The target was a biotin attachment protein from Burkholderiales, possibly a single domain of it: MKSICAIVSGRVIQCLRLEGDQVQPGDEVLKIESMKMEIPVETEISGCIAKWLVKEGDDVQEGQVVAELS

The starting antibody Fv, with VH and VL each numbered sequentially, was: VH: EVQLVESGGGVVQPGRSLRLSCAASGFTFSDYYMHWVRQAPGKGPEWVAVIQWDGGITHSADSVKGRFTISRDNSFNTLYLQMNSLGPEDTAVYYCARDPEDNYSRLGGYGMGFWGQGTLVTVSS VL: QSVLTQPPSVSGAPGQRVTISCTGSSSKIGKDVRVHWYQQLPGRAPKLLIFDNNKRPSGVPDRFSGSKSGTSASLAITGLQTEDEAYYYCQSVDLSRQTVVFGGGTKVTVL

A model of the two together, with the target as the first chain:
Amino acid sequence: MKSICAIVSGRVIQCLRLEGDQVQPGDEVLKIESMKMEIPVETEISGCIAKWLVKEGDDVQEGQVVAELS
Amino acid sequence: EVQLVESGGGVVQPGRSLRLSCAASGFTFSDYYMHWVRQAPGKGPEWVAVIQWDGGITHSADSVKGRFTISRDNSFNTLYLQMNSLGPEDTAVYYCARDPEDNYSRLGGYGMGFWGQGTLVTVSS
Amino acid sequence: QSVLTQPPSVSGAPGQRVTISCTGSSSKIGKDVRVHWYQQLPGRAPKLLIFDNNKRPSGVPDRFSGSKSGTSASLAITGLQTEDEAYYYCQSVDLSRQTVVFGGGTKVTVL
């Protein structure tokens, strides 16, 4: 199972893609607030968003899996 | 208008503790992230710690983790820094600083929008 | 402790343009990381000069400007005046350590 991980600890502001969306490397998929900044998470791999594991308002840790790709 | 007044600095022996205070006025204290920043003689600023507007989240520099604790009392508009296990490397002017933007304005990152005049801490045997 | 890199000094004659660079790793000056600049006059507390890469607070003359590209940020002072002689510090964050970091400072000398 391929996955996308948070690149910093913080709070999820927005999931930018829906389950079923196709993504390619460099696509922004999630925004995290950290240190009063809005930090986009980009996928480094291609695939289809199979499942979001987090939602808006959730706290996340650096390295935490936030989405599964198929 | 915006005023930040630090107090509690002084000369102390290594290993001792001090508590700094910062009295805030001229703005809604509970809307802002607050920081402590220190500056050793002849050196540039070194960030010490930050506290969220409601006191819920704090972060501190690696050099002071476990020894210094930032806190705030929003009913008294006061920011605190508890400094334990002081060493000579902690000698500096300590500034209270307000983040430039309130909690709800925009996400511009941590910064020091207004600075107090500082209080000198000297750790000397 | 992590430090952003600045030249230790720059100089210029009155009326000239000077620039101050600020560089660090991508976790300190990456595309999503914001840079602020401070002016410190002798014997005074630092003062916010530029925030959020390029924004001037009220009261800062427009001859001060900031920019950011890649892992580098720059402060420019045009129309250099004698009162601009001061230390200038850049400030950012270290995303991986979640700390605030300052540059080592640049002394601007007006000739």

All structures and outcomes described here came from computed predictions, not from measurements.

Round 1 tried VH G109M in CDR-H3, where the glycine formed a backbone-to-backbone hydrogen bond with target K36. The variant ranked worse than the starting design. It could not be placed reliably on the target, so its contacts were uncertain, but this stretch of loop may need glycine's small size or backbone freedom.

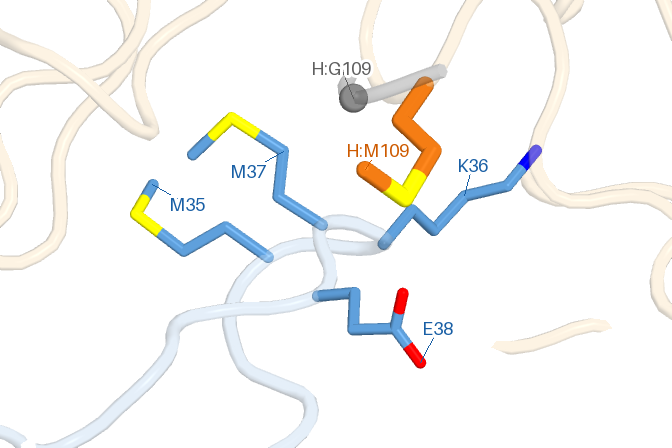
VH G109M overlaid on the earlier pose near target M35, K36, M37 and E38, with the old side chain gray, the new one orange and target residues blue. These views use one predicted model apiece and draw its polar contacts as dashes; only those that persist from model to model count as bonds in the text.

Round 2 made the neighboring swap, VH Y110D. The tyrosine lay against target M35 and K36, and its backbone hydrogen-bonded to that of M35. Predicted binding was essentially unchanged, and the starting design remained the incumbent. The modelled pose was too uncertain to explain why losing the ring mattered so little.

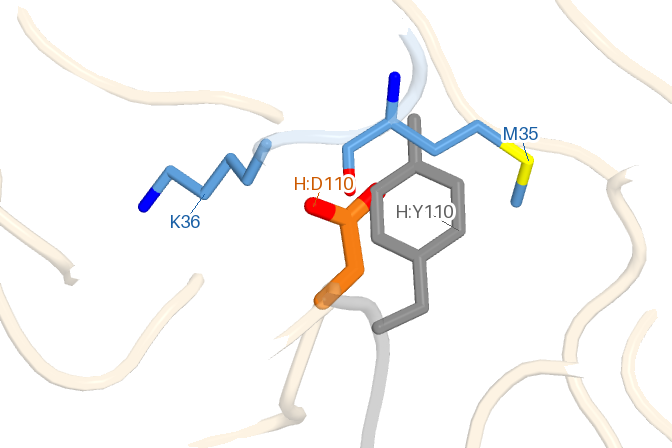
VH Y110D beside target M35 and K36.

In round 3, VH Q52Y replaced a CDR-H2 glutamine that had no consistent contact with the target. The predicted effect was large and positive, and the variant became the incumbent. The tyrosine rested against target R11 and E33 and hydrogen-bonded to E33. Around it, VH Y33 gained a hydrogen bond to target E33, VH D54 a salt bridge to target R11, and VH I57 contact with target G10. VL V93 and VL Q98 let go of target M37 and S34, respectively. The ring probably filled an unused space and helped seat VH against these strands.

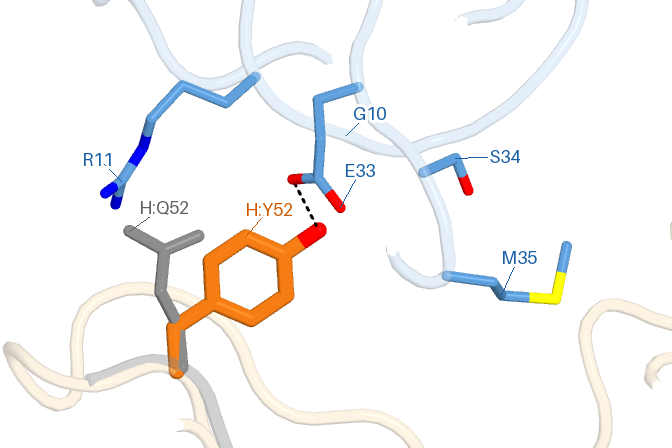
VH Q52Y near target R11, E33 and M35, with the old binder overlaid on the new pose.

Round 4 tested VH Y52R, exchanging that ring against target R11 and E33 for a long, positive side chain. The result was a far poorer predicted binder. The arginine paired with target D59, while VH D54 and VH I57 lost their contacts with target R11. One salt bridge apparently could not replace the ring's packing and hydrogen bond, and the two arginines may have repelled each other.

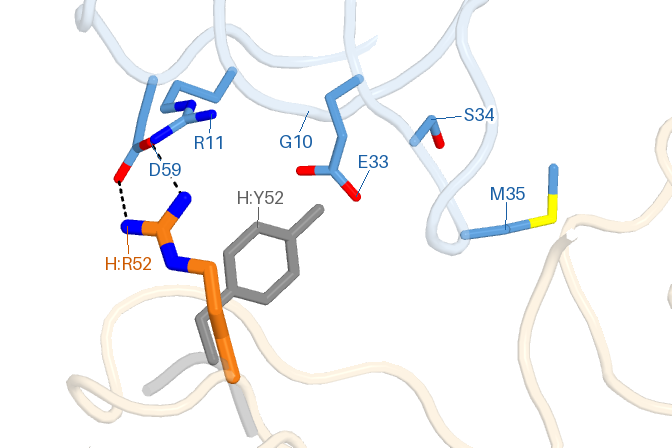
VH Y52R among target R11, E33, M35 and D59.

Round 5 introduced VH Y110L at the tyrosine that contacted target M35 and K36. This design was predicted to bind more tightly and took over as the incumbent. Leucine preserved both contacts and the backbone hydrogen bond. VH Y52 gained a hydrogen bond to the backbone of target M35, VH W53 met target R11, and VH H59 met target M35, which VL Q98 left. A smaller hydrophobic side chain may have let CDR-H2 settle closer.

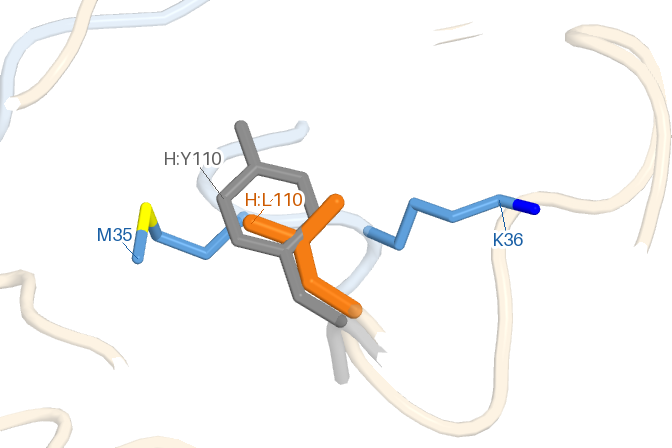
VH Y110L beside target M35 and K36.

Round 6 turned to CDR-H1 with VH Y33R. The tyrosine hydrogen-bonded to target E33 and leaned on target K36. Predicted binding was reduced. The arginine formed a salt bridge with E33 but also sat against the positive K36, and VH D54 ended up near the like-charged target D59. These repulsions probably outweighed the new charge pair.

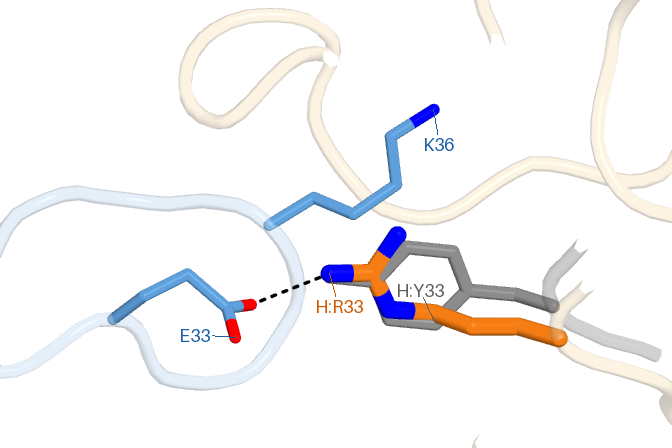
VH Y33R with target E33 and K36.

Round 7 combined VH H59S, VH G109K, VL D32Y and VL T99V. The histidine contacted target S9 and M35, the glycine bonded to the backbone of target K36, and the aspartate and threonine only grazed target M37 and M35, respectively. The combination ranked far worse than the incumbent. The serine kept only M35, and VH positions 109 and 110 both lost their backbone hydrogen bonds. The two new VL residues stayed marginal, while VL Q98 traded its hydrogen bond to target E62 for one to target S34. Disrupted backbone pairing was a plausible cause, though the round did not separate the swaps.

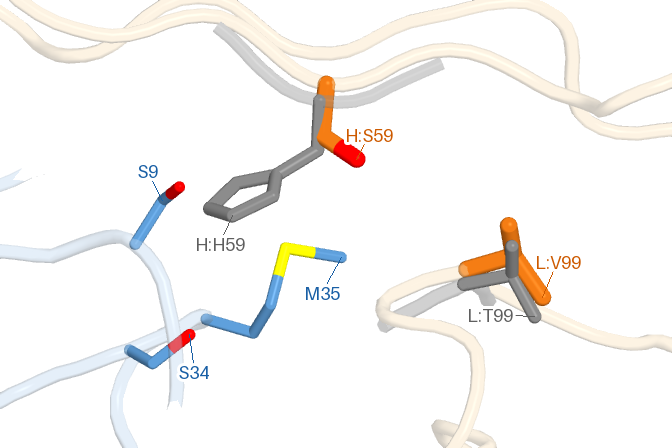
VH H59S and VL T99V near target S9, S34 and M35.

Round 8 took VL D32Y alone, at the CDR-L1 aspartate that brushed target M37. The predicted effect was strongly negative. The tyrosine reached target I39 and P40, and CDR-L3 gained contacts with target M37 and S34. However, VH W53 lost target R11, and VH I57 lost target G10 and D59. The ring seemed to tip the Fv toward VL at the expense of CDR-H2.

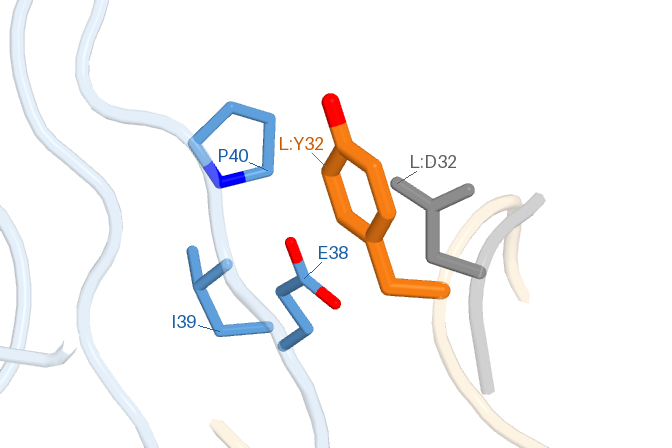
VL D32Y near target E38, I39 and P40, with the old binder overlaid on the new pose.

Round 9 brought together VH I57R, VH H59L, VH L110W and VL L95Y. On the target, the isoleucine touched G10, R11 and D59, the histidine S9 and M35, the VH leucine M35 and K36, and the VL leucine M37. The variant was predicted to bind much more weakly. No trustworthy pose emerged. Enlarging three packed side chains might have crowded the interface, but no single swap could be blamed.

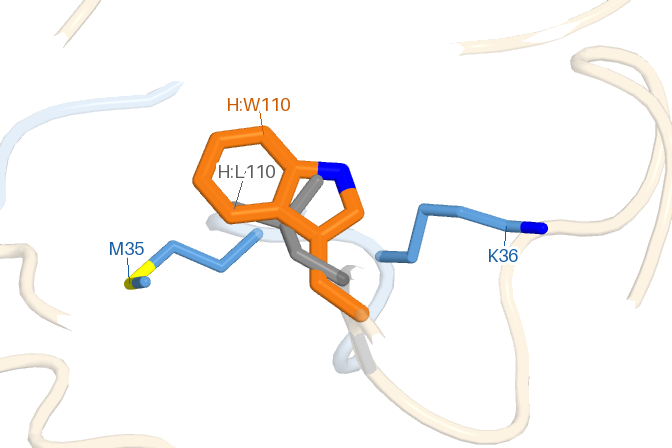
VH L110W beside target M35 and K36.

In round 10, VH L110I replaced the leucine against target M35 and K36 with its isomer. It ranked about the same, so leucine stayed. Isoleucine still touched both residues, but the backbone hydrogen bonds from VH positions 109 and 110 disappeared, as did the contact between VL V93 and target M35. The contacts did not explain why these losses were tolerated, and the result cast doubt on backbone pairing as the whole explanation for round 7.

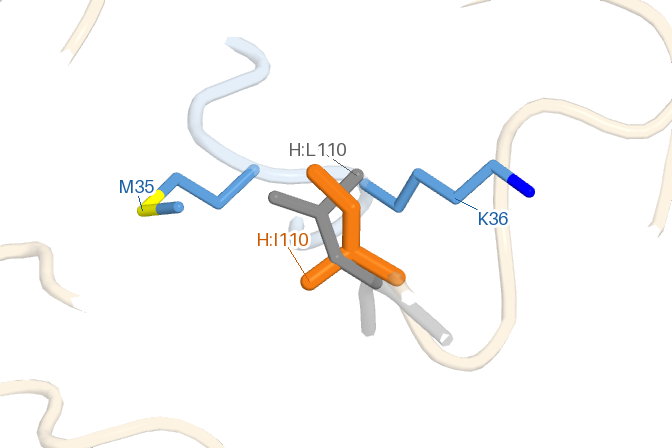
VH L110I beside target M35 and K36.

Round 11 tried VH Y33N, at the tyrosine spanning target E33 and K36. This made a poorer predicted binder. Asparagine only skimmed K36 and made no hydrogen bond to E33, probably because it was too short.

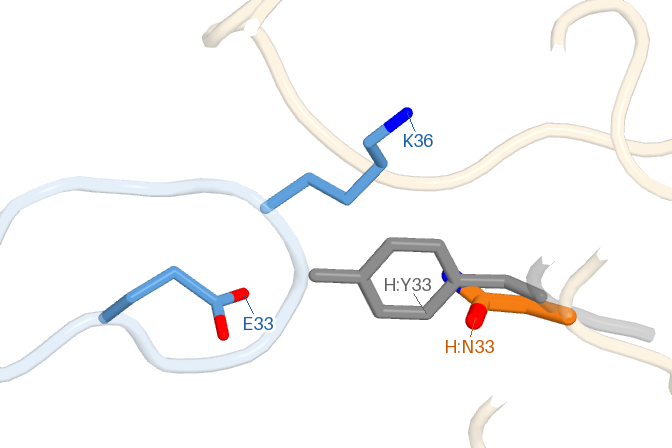
VH Y33N with target E33 and K36.

Round 12 made VL T99E in CDR-L3, where the threonine lightly touched target M35. The predicted effect was neutral, and the swap was not kept. Glutamate made equally little contact, suggesting that the position was peripheral enough to tolerate a charge.

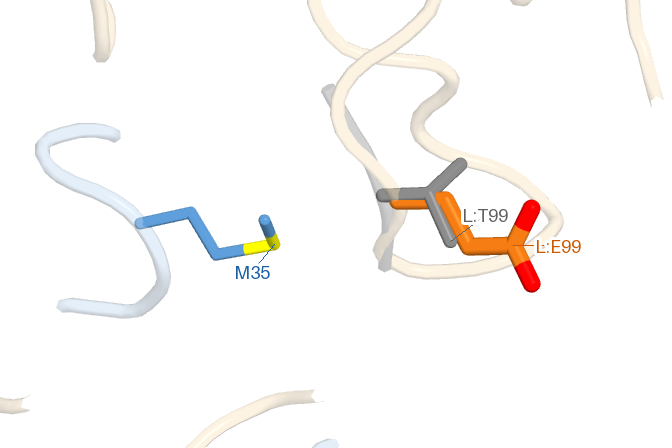
VL T99E near target M35.

Round 13 combined VH Y33Q, VH R106K, VH L107Y and VL V100L. The tyrosine engaged target E33 and K36. The others had only glancing target contacts: the arginine with I13 and K36 through E38, the leucine with K36 and E38, and the valine with M35. Predicted binding was reduced. VL L100 now pressed against target M35, VH Y107 remained marginal, and VH K106 had no stable contact. VH Q33 lost the bond to target E33 and most of the contact with target K36. That resembled round 11 and may have contributed, although the swap was not isolated.

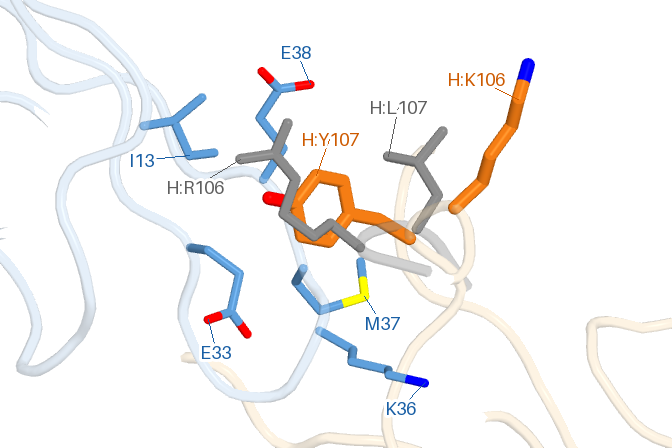
VH L107Y and VH R106K near target I13, E33, K36, M37 and E38.

Round 14 tested VH G56H, at a CDR-H2 glycine on the fringe of target R11 and D59. Predicted binding was about unchanged, and the incumbent stood. Histidine engaged those residues no more closely, so its ring probably pointed toward solvent.

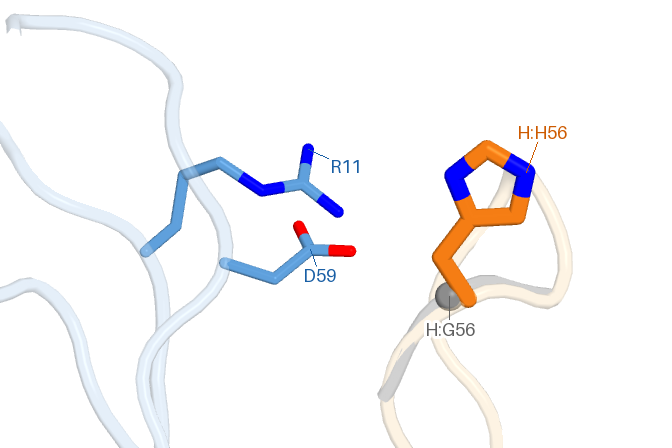
VH G56H near target R11 and D59.

Round 15 combined VH D54Y, VH S105K, VL V93I and VL T99S. The aspartate formed a salt bridge with target R11, the serine grazed target K36, the valine lay against target M35, and the threonine just reached that same methionine. The variant ranked better and became the incumbent. VH Y54 sat against target R11 and D59 and hydrogen-bonded to D59, while VL I93 covered both target M35 and M37. VH Y52 added a hydrogen bond to the backbone of target E33. VH K105 made no steady contact, and VL S99 stayed marginal. A neutral ring may suit the oppositely charged R11 and D59 better than an acid, and isoleucine added hydrophobic contact, but neither swap was tested alone.

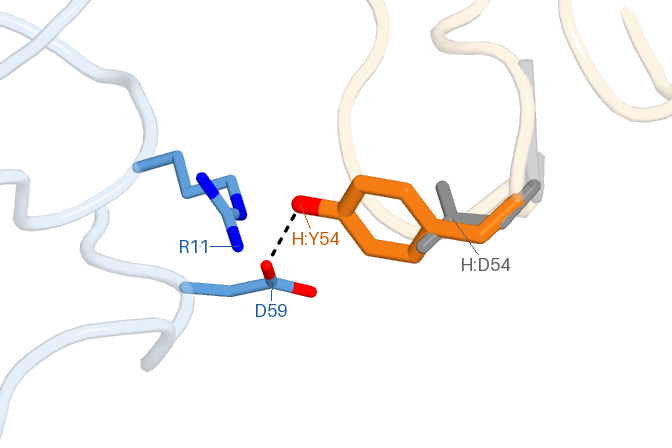
VH D54Y with target R11 and D59.

The best design overall carried VH Q52Y, D54Y, S105K and Y110L, with VL V93I and T99S. It ranked far better than the start, and its interface was predicted with confidence. Its sequence was: VH: EVQLVESGGGVVQPGRSLRLSCAASGFTFSDYYMHWVRQAPGKGPEWVAVIYWYGGITHSADSVKGRFTISRDNSFNTLYLQMNSLGPEDTAVYYCARDPEDNYKRLGGLGMGFWGQGTLVTVSS VL: QSVLTQPPSVSGAPGQRVTISCTGSSSKIGKDVRVHWYQQLPGRAPKLLIFDNNKRPSGVPDRFSGSKSGTSASLAITGLQTEDEAYYYCQSIDLSRQSVVFGGGTKVTVL

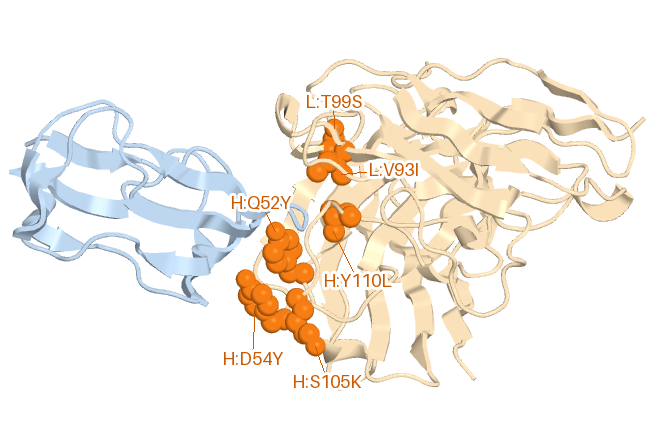
The final complex, with the target pale blue, the binder pale orange and side chains that differ from the start as orange spheres.

The predictions favored tyrosines over charged side chains where the target mixed its charges, across R11, E33, K36 and D59. The clearest cases were VH Y52 and VH Y33, each supplying a packing surface and a hydrogen bond to target E33. VH Y54 fitted the pattern on weaker evidence. VH W53, I57 and H59 extended this surface along target S9 to R11.

At the target's M35–K36 loop, the favored design paired VH D99 with the lysine and offered backbone hydrogen bonds from VH G108, G109 and L110. Glycine was preferred at VH 109, and a medium aliphatic side chain, leucine or isoleucine, at VH 110. Hydrophobic VH W47, VL I93 and VL L95 covered target M35 and M37 between them.

The predictions disfavored arginine at VH 33 or 52, shorter amides at VH 33, long side chains at VH 109, and tyrosine at VL 32. Above all, they favored keeping CDR-H2 seated against target R11 and E33 over gaining contacts that pulled it away.